# Antibody edits against a bacterial NADPH-dependent FMN reductase-like protein

This site on a bacterial NADPH-dependent FMN reductase-like domain-containing protein poses a mixed chemical problem. A binder must accommodate an acidic helix, an arginine-bearing strand and a loop with exposed backbone, replacing the water it strips from each. The binder here is an antibody Fv. All structures and binding effects described come from computation rather than measurement.

Target sequence: MGLLLFYFINLHGLNIKIINNIIMRSYNLKEKETYMKNILIISSSPRKTGNSQMLCEQFKAGAEFTGHKLNLIQLVEKKIGFCRACDVCMQNGGICILKDDMYEILEQFKKADVLVLATPVYFYGVSAQMKTFIDRTYPIWQNLGYKEVYYIISAGLGEDIINRSLGDLDGFVEHFQRYEIRGRIYATNVMEAGIVRSLPVLQEAYQMGKSV

Starting Fv: VH: QVQLQQSDAELVKPGASVKISCKASGYELTSHNIHWVKQKPEQGLEWIGYIKISDGRIKYNEKFKGKATLTADKSSSTAYMQLNSLTSEDSAVYFCKMKSPDYWGQGTTLTVSS VL: DIVMTQSQKFMSTSLGNRVSVTCKASQNYMGSRAWFQQKPGQSPKTLIYSLTRRDSGVPDRFTGSGSGTDFTLTINNVQSEDLAEYFCQQYDPLGSTFGGGTKLEIK

A model of the two together, with the target as the first chain:
Amino acid sequence: MGLLLFYFINLHGLNIKIINNIIMRSYNLKEKETYMKNILIISSSPRKTGNSQMLCEQFKAGAEFTGHKLNLIQLVEKKIGFCRACDVCMQNGGICILKDDMYEILEQFKKADVLVLATPVYFYGVSAQMKTFIDRTYPIWQNLGYKEVYYIISAGLGEDIINRSLGDLDGFVEHFQRYEIRGRIYATNVMEAGIVRSLPVLQEAYQMGKSV
Amino acid sequence: QVQLQQSDAELVKPGASVKISCKASGYELTSHNIHWVKQKPEQGLEWIGYIKISDGRIKYNEKFKGKATLTADKSSSTAYMQLNSLTSEDSAVYFCKMKSPDYWGQGTTLTVSS
Amino acid sequence: DIVMTQSQKFMSTSLGNRVSVTCKASQNYMGSRAWFQQKPGQSPKTLIYSLTRRDSGVPDRFTGSGSGTDFTLTINNVQSEDLAEYFCQQYDPLGSTFGGGTKLEIK
């Protein structure tokens, strides 16, 4: 055993470059396979079949292919009231008094290792559904652990109109004490629902989910 | 290992201005908020403000408005803090930092002496 | 402005003991709670973020706790390398405030 390793090292020194590449590739593959992550996808399109929702579905498929656990939430299908700014949650250990679907969403948010925030652009900003979700995270944000974050943004017009929506999302995520924005997917010039089905961005979303 | 590299210590006269730099070694700062913190002996830490290099968004502690001016150079991934109208009360160690990941610069000692 | 008060400026202890560093915020405000360690001649380092969560590489003998305006850093089984000053922080992206610090001395 020791003699074989000695023989290998002395005879193949010129192939150290190739061996290092193989070792680095094996290390990267092992790292990916070692860690299953909980992924929460917040889809805020008011249209159940909107472009941003389709991109969420592709991201989910890619991440599931890699072996991650997914929870995709379409906010339009949930009963979520507006924050009333009552501050009761600051006095009771982070429990909102509103009895709606946000309770279960917040439990998933606390458990998530990865957060995907998906929104269409409406009036240059995030959707009302996304803003409502963001406001309703107030009870728990002080106690969040590390989050990897991805953005998915769809816009009917060109890329120039995305900046304010990015600002809304960045402002939210910067409240996290430990985070990393790992990727951004922009689908521009997509006015009608379903247009992304024929665009390269569909595959980009799948590949980004697979890279998680 | 990635560290934030700050400019060297400064000895300056009252009434002058000084500009302290902060650059990441081997890491791009353009997407991060760079915070500035003042430390005087026996007075602890004071937060001065932050700048986001990518879009120039700035927030100041009200105590430091007019005293400190935060700027950034996107092309060099460098943040700057200028301190104006210096007095002996400005003598301190000044740190830049990132919140996530948790990186602190080595500190820049400023001495204001007549 | 929110004032962060650490009522004890100095604490003295022996190896292996348990110590608690306390901090009080002047208001119950939206903001994250953190604890920093600064060893002599070094830059500060985060120990605890988000009230209770240890930062990467921080030993489990450091714990954060608290509610409302009161929060505590507890150091169990104090080691010689724990000789440092400890600062609490309330952090929000719109502003940040530090406590005055507590120097821990080891007999």
């Amino acid at each position: 055993m020791g003699l074989l390793l000695f023989y290998f090292i002395n005879l193949h020194g010129l192939n150290i470059k190739i061996i290092n590449n193989i070792i680095m590739r094996s290390y990267n593959l092992k790292e990916k396979e070692t860690y299953m992550k909980n992924i929460l996808i917040i889809s805020s399109s008011p249209r159940k079949t909107g472009n941003s929702q389709m991109l969420c579905e592709q991201f989910k498929a890619g991440a599931e292919f890699t072996g991650h656990k997914l929870n995709l939430i379409q906010l339009v299908e949930k009963k979520i009231g507006f924050c009333r700014a009552c501050d009761v949650c600051m006095q009771n250990g982070g429990i909102c008094i509103l009895k709606d679907d946000m309770y279960e969403i917040l439990e998933q948010f606390k458990k998530a290792d990865v957060l995907v925030l998906a929104t269409p652009v409406y009036f240059y900003g995030v959707s009302a559904q996304m803003k409502t979700f963001i406001d309703r995270t107030y009870p728990i944000w002080q106690n969040l652990g590390y989050k990897e974050v991805y953005y998915i943004i769809s816009a009917g017009l060109g890329e120039d109109i995305i900046n304010r929506s990015l600002g809304d999302l960045d402002g939210f995520v910067e409240h996290f004490q430990r985070y990393e924005i790992r990727g951004r997917i922009y689908a521009t010039n997509v006015m009608e629902a379903g247009i992304v089905r024929s665009l390269p961005v569909l595959q980009e979303a799948y590949q980004m989910g697979k890279s998680v | 290992q990635v560290q934030l590299q700050q400019s060297d210590a400064e000895l300056v006269k009252p009434g002058a201005s000084v500009k302290i730099s902060c650059k990441a070694s081997g890491y791009e700062l353009t997407s991060h908020n760079i915070h500035w913190v003042k430390q005087k002996p026996e007075q602890g830490l004071e937060w001065i403000g932050y700048i986001k290099i990518s879009d120039g968004r700035i927030k100041y502690n009200e105590k430091f408005k007019g005293k400190a001016t935060l700027t950034a150079d996107k092309s060099s991934s460098t943040a700057y803090m200028q301190l104006n109208s210096l007095t002996s009360e400005d003598s301190a160690v000044y740190f830049c930092k990132m919140k996530s990941p948790d990186y602190w610069g080595q500190g820049t000692t400023l001495t204001v002496s007549s | 402005d929110i004032v962060m008060t650490q009522s004890q400026k100095f604490m003295s202890t022996s190896l292996g003991n348990r110590v608690s560093v306390t901090c009080k915020a002047s208001q119950n405000y939206m903001g994250s709670r953190a604890w920093f360690q600064q060893k002599p001649g070094q830059s500060p380092k985060t120990l605890i973020y988000s009230l209770t969560r240890r930062d990467s590489g921080v030993p489990d003998r450091f714990t954060g706790s608290g509610s409302g305006t009161d929060f505590t850093l507890t150091i169990n089984n104090v080691q010689s390398e724990d000789l440092a000053e400890y600062f609490c922080q309330q952090y929000d992206p719109l502003g940040s405030t530090f406590g005055g610090g507590t120097k821990l001395e080891i007999k």

Numbering is sequential along each chain. The parent is the best design at the time of each edit.

## 1. Heavy-chain N33Q + R57Q and light-chain Y49E + S50N

Heavy-chain Asn33 grazes target Glu174, with which heavy-chain Arg57 forms a salt bridge. Light-chain Tyr49 lies against target Gln177 and Arg178, while light-chain Ser50 contacts target Asn143 and hydrogen-bonds to the backbone of Gln142 and Leu144.

The variant is predicted to bind far less strongly than the parent. No reliable pose emerges, and the loss cannot be assigned to any one edit.

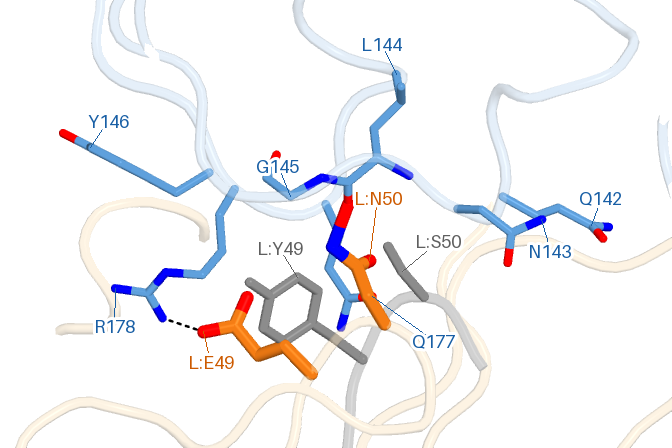
Light-chain S50N + Y49E near target Gln142 to Tyr146, Gln177 and Arg178, with old side chains gray, new ones orange and target residues blue. The close-ups each come from a single predicted structure, whose polar contacts are dashed; some don't hold up in repeat predictions, and the text doesn't count them.

## 2. Heavy-chain H32Y

His32, in CDR-H1, makes no consistent target contact. Against the parent, the variant is predicted to bind more weakly. Tyrosine finds no steady partner either, and light-chain Arg53 gains a hydrogen bond to the target's Leu144 backbone. These contacts do not explain the decline.

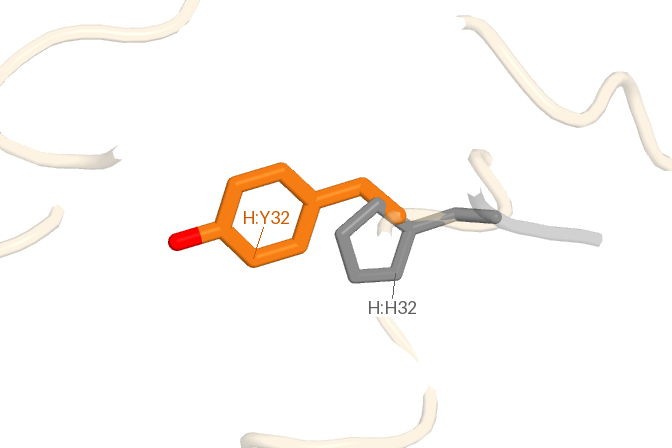
Heavy-chain H32Y, with no target residue close enough to draw.

## 3. Light-chain D55Q

Asp55, in CDR-L2, forms a salt bridge with target Arg178. Predicted affinity falls steeply relative to the parent. The pose becomes uncertain, probably because neutral glutamine cannot replace the charge pairing.

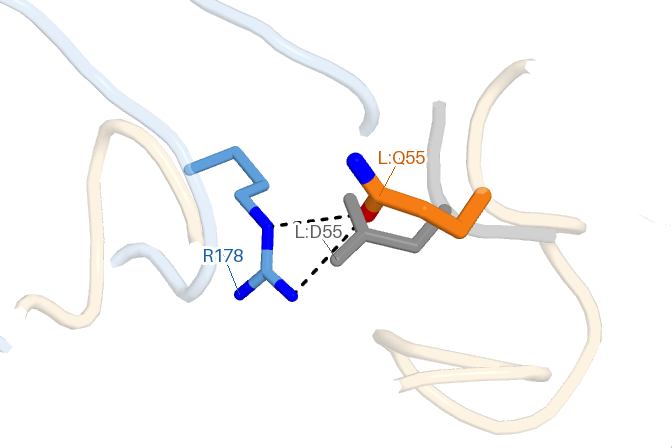
Light-chain D55Q beside target Arg178.

## 4. Light-chain S50I

Ser50, in CDR-L2, hydrogen-bonds to the target backbone at Gln142 and Leu144. S50I pushes modelled binding sharply downward, leaving no dependable pose. Isoleucine lacks the hydroxyl, and its branched bulk may crowd the loop.

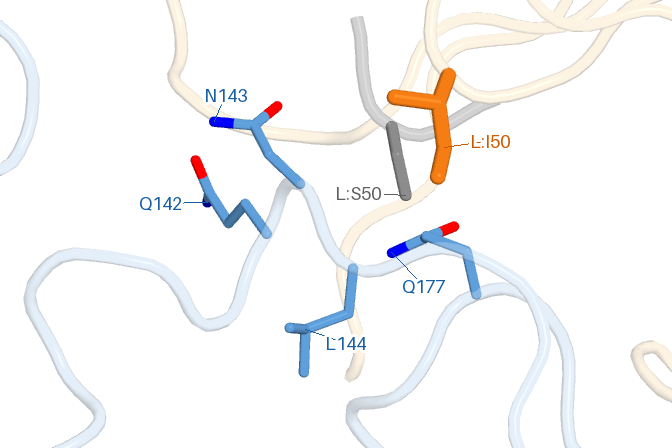
Light-chain S50I beside target Gln142, Asn143, Leu144 and Gln177.

## 5. Light-chain P93T

Pro93, in CDR-L3, rests against target His175. The variant's computed affinity comes out about even with the parent's, and proline stays. Threonine keeps the contact, which suggests that it does not require the proline ring.

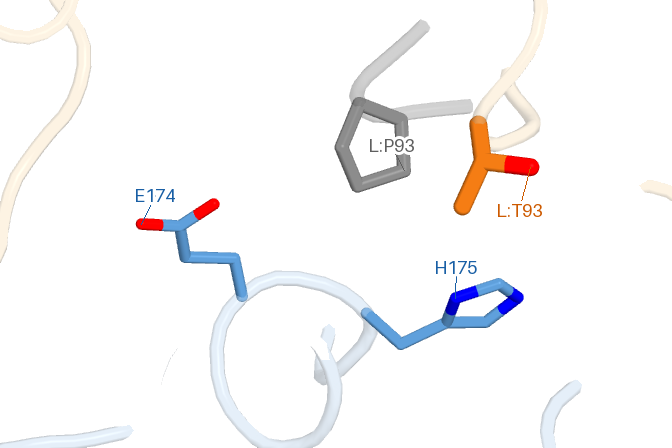
Light-chain P93T beside target Glu174 and His175.

## 6. Light-chain S32Q

Ser32, in CDR-L1, sits against target Gln177. The variant is predicted to bind less strongly than the parent. Yet glutamine contacts target Trp141 and Gln177 and hydrogen-bonds to their backbone and that of His175. Those bonds may not repay the cost of burying and ordering a longer polar side chain.

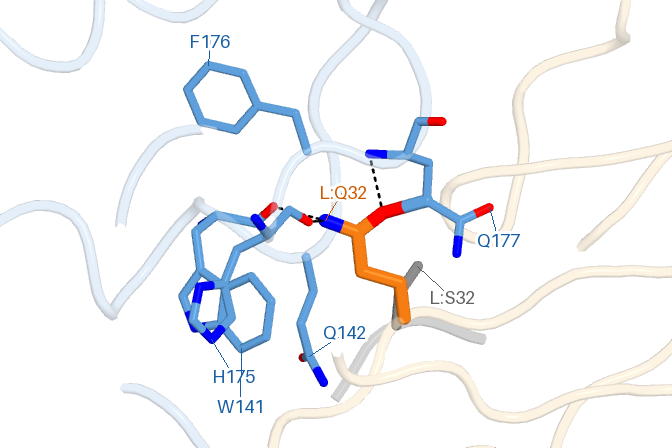
Light-chain S32Q among target Trp141, Gln142 and His175 to Gln177.

## 7. Light-chain S32D

The same serine, next to target Gln177, becomes aspartate. Compared with the parent, this variant is expected to bind far more weakly. It has no trustworthy pose. Both replacements suggest a preference for a small residue, with aspartate perhaps paying extra to bury its charge.

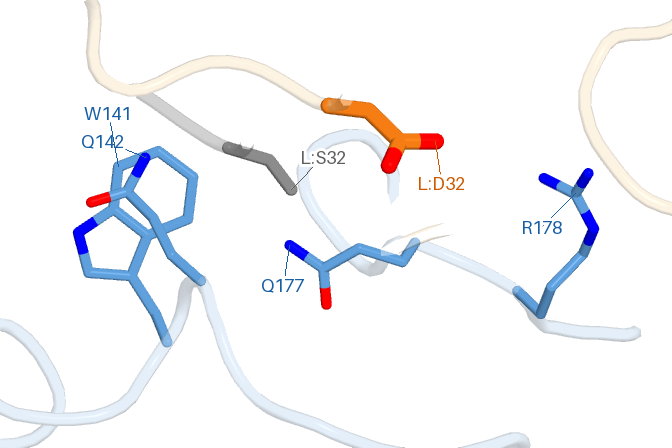
Light-chain S32D near target Trp141, Gln142, Gln177 and Arg178.

## 8. Light-chain R53Y

Arg53, in CDR-L2, lies over target Leu144 and Gly145 and hydrogen-bonds to the Asn143 backbone. Predicted affinity rises, and the variant becomes the parent.

Tyrosine keeps the packing but gives up the hydrogen bond, and light-chain Ser50 loses its bond to target Gln142. A rigid ring may cover this uncharged patch at less cost than flexible, charged arginine.

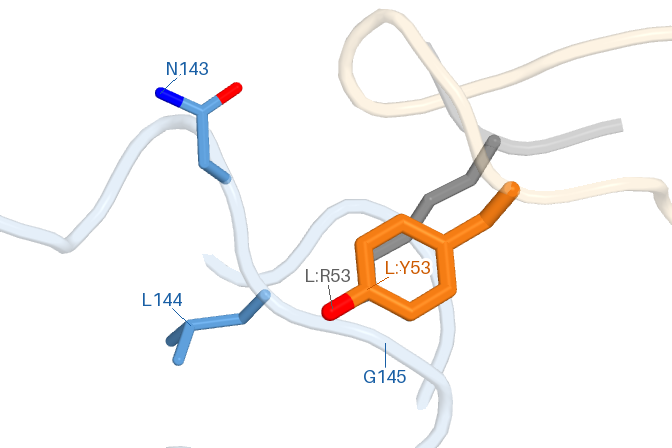
Light-chain R53Y beside target Asn143, Leu144 and Gly145.

## 9. Heavy-chain T30S + D102E and light-chain S50H + D55E

Heavy-chain Thr30 and Asp102 brush target Arg184 and Arg178, respectively. Light-chain Ser50 contacts target Asn143 and the Leu144 backbone, and light-chain Asp55 pairs with target Arg178.

Together the edits drive computed binding far down, and the pose is unresolved. Histidine may crowd the loop, or glutamate may misplace the light chain's charge, but neither effect is isolated.

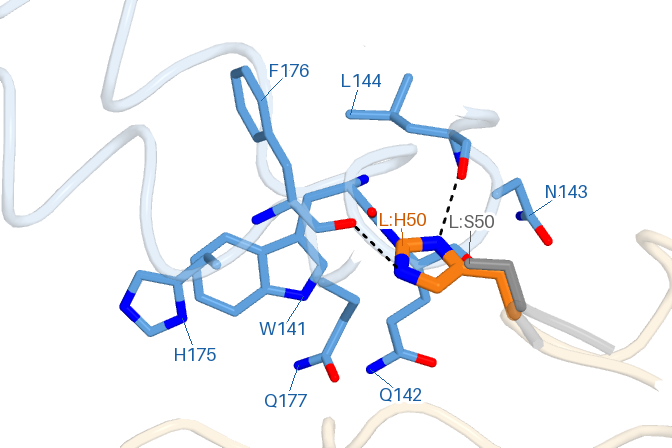
Light-chain S50H near target Trp141 to Leu144 and His175 to Gln177.

## 10. Heavy-chain L29G

Leu29, in CDR-H1, has no regular partner on the target. Modelled affinity comes out roughly level with the parent's, and leucine stays. Glycine also makes no steady contact, which may explain the indifference.

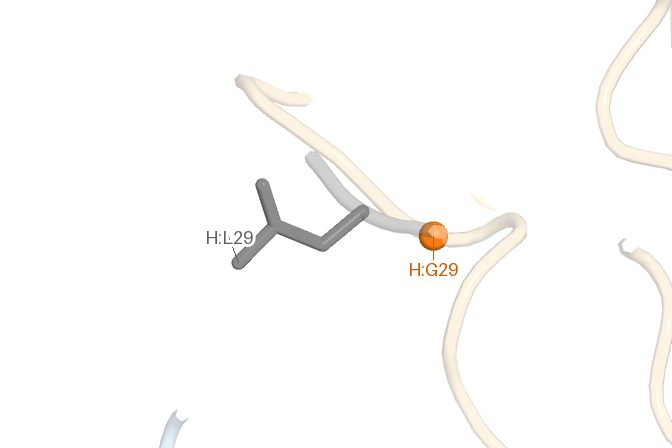
Heavy-chain L29G, with the old binder overlaid on the new pose and no target residue close enough to draw.

## 11. Heavy-chain T30Y + N33I + K99W and light-chain Y49E

Heavy-chain Thr30 and Asn33 skim target Arg184 and Glu174, respectively. Heavy-chain Lys99 hydrogen-bonds to the target backbone at Glu174 and Phe176, and through its own backbone to Arg178. Light-chain Tyr49 covers target Gly145, Gln177 and Arg178 and bonds to the Tyr146 backbone.

The variant is expected to bind much less strongly than the parent and cannot be placed reliably. Y49E, shared with variant 1, is a suspect, though never tested alone.

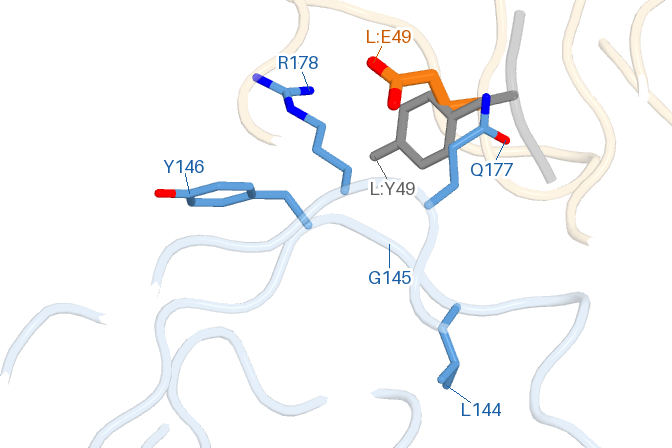
Light-chain Y49E near target Leu144 to Tyr146, Gln177 and Arg178.

## 12. Light-chain D92N

Asp92, in CDR-L3, makes no sustained target contact. Against the parent, the variant is predicted to bind more tightly, so D92N is carried forward with R53Y.

Asparagine only grazes target Gln142. Elsewhere, heavy-chain Tyr50 meets target His175, while light-chain Met30 gains contact with target Gly93 and a backbone-to-backbone hydrogen bond with target Met90. Removing the charge may let neighbouring loops settle closer.

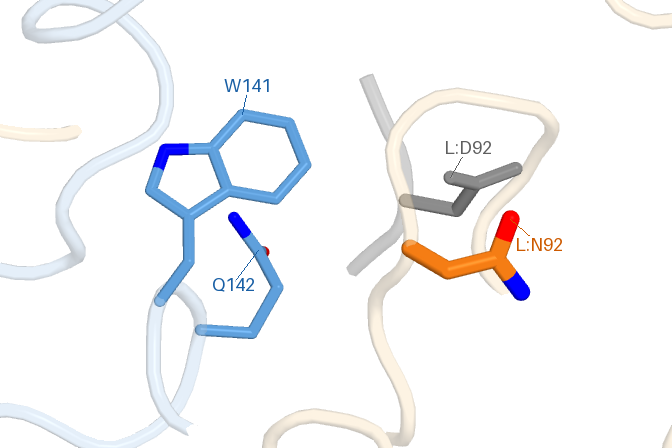
Light-chain D92N near target Trp141 and Gln142.

## 13. Heavy-chain S31L + N33H + D102E and light-chain P93V

The heavy-chain contacts are marginal: Ser31 with target Tyr179, Asn33 with target Glu174 and His175, and Asp102 with target Arg178. Light-chain Pro93 leans on target Trp141, Gln142 and His175. Expected affinity stays about level, and the parent is retained.

Heavy-chain His33 meets target Glu174, heavy-chain Glu102 forms a salt bridge with target Arg178, and light-chain Ser50 adds packing against target Leu144. However, heavy-chain Leu31 has no steady partner, and light-chain Val93 only brushes target Trp141 and Gln142. Heavy-chain Tyr50, Lys52 and Lys99 lose their respective links to target His175, Asp170 and Glu174. Gains and losses plausibly cancel.

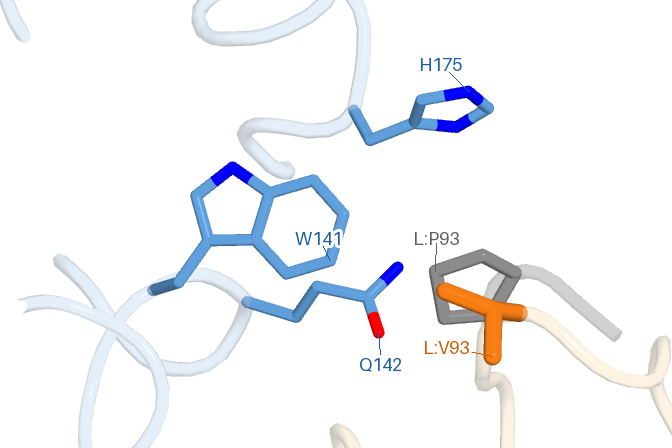
Light-chain P93V near target Trp141, Gln142 and His175.

## 14. Heavy-chain H32Y + N33L + S100G and light-chain Y91W

In this parent's heavy chain, His32 contacts and hydrogen-bonds to target Tyr179, and Asn33 skims target Glu174 and His175. Heavy-chain Ser100 lies against target Arg178 and Tyr179, bonding to the latter's backbone. Light-chain Tyr91 hydrogen-bonds to target His175. The edits push predicted binding upward, and all four are kept.

The pose shifts. Heavy-chain Tyr32 covers target Tyr179 and Glu180 and bonds to the Ile181 backbone, while heavy-chain Leu33 meets target Glu174. In CDR-H3, Gly100 bonds backbone to backbone with target Tyr179, and Pro101 and Asp102 settle against target Glu180 and Arg178, respectively. Light-chain Trp91 spans target Trp141 and His175. Heavy-chain Tyr50 leaves target His175, and the backbone bonds from heavy-chain Lys99 to target Arg178 and light-chain Met30 to target Met90 disappear.

Glycine may let CDR-H3 approach the strand while larger rings fill space alongside, but no edit earns the credit alone. H32Y is unfavorable in variant 2, so its effect may depend on context.

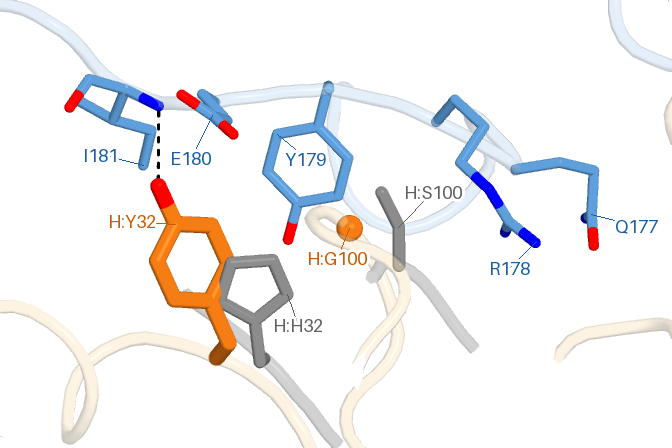
Heavy-chain S100G + H32Y along target Gln177 to Ile181.

## 15. Light-chain N92S

Asn92 now just reaches target Trp141. Computed affinity comes out about even with the parent's, and asparagine stays. Serine makes the same glancing contact, suggesting that losing aspartate's charge matters more than having an amide.

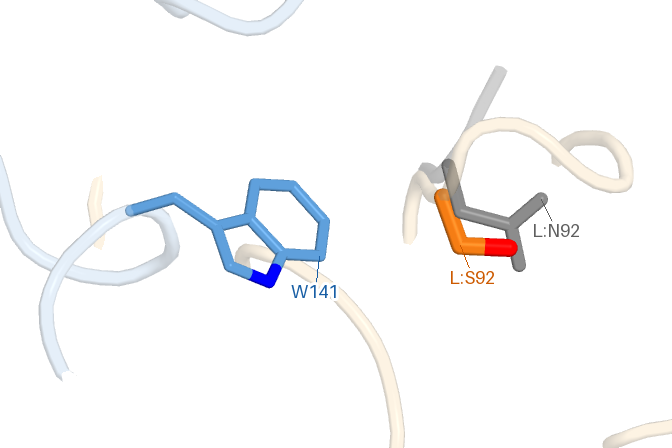
Light-chain N92S beside target Trp141.

## What the predictions favor

The best design is variant 14, predicted to bind far more strongly than the start, with a confidently modelled interface. It carries heavy-chain H32Y + N33L + S100G and light-chain R53Y + Y91W + D92N.

Final Fv: VH: QVQLQQSDAELVKPGASVKISCKASGYELTSYLIHWVKQKPEQGLEWIGYIKISDGRIKYNEKFKGKATLTADKSSSTAYMQLNSLTSEDSAVYFCKMKGPDYWGQGTTLTVSS VL: DIVMTQSQKFMSTSLGNRVSVTCKASQNYMGSRAWFQQKPGQSPKTLIYSLTYRDSGVPDRFTGSGSGTDFTLTINNVQSEDLAEYFCQQWNPLGSTFGGGTKLEIK

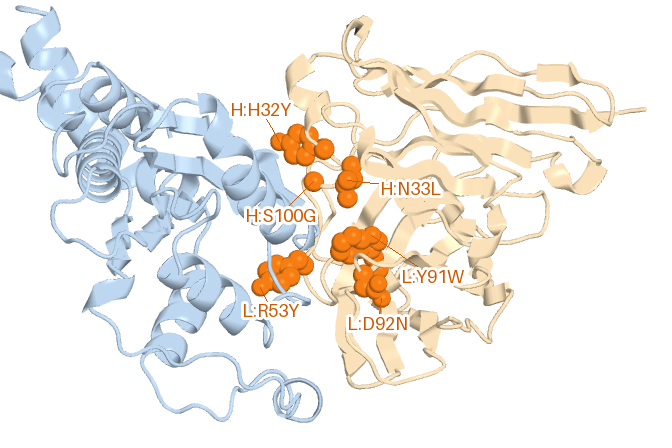
The final complex, with the target pale blue, the binder pale orange and side chains that differ from the start as orange spheres.

The clearest preferences lie in the light chain. The predictions favor aspartate at 55 opposite target Arg178, small serines at 32 and 50, tyrosine at 53 over target Leu144 and Gly145, and a neutral polar residue at 92. Light-chain Tyr49 and Trp91 supply broad aromatic contact, though their support comes only from combined edits.

In the heavy chain, the favored design keeps Lys52 and Arg57 against the target's acidic helix. It adds Leu33 at target Glu174 and places Tyr32 and Gly100 along the strand, a set best kept together with light-chain Trp91.

The predictions argue against neutralizing light-chain Asp55, enlarging either light-chain serine, or putting an acid at light-chain 32 or, less certainly, 49. Extra hydrogen bonds alone are a poor guide to predicted affinity at this site.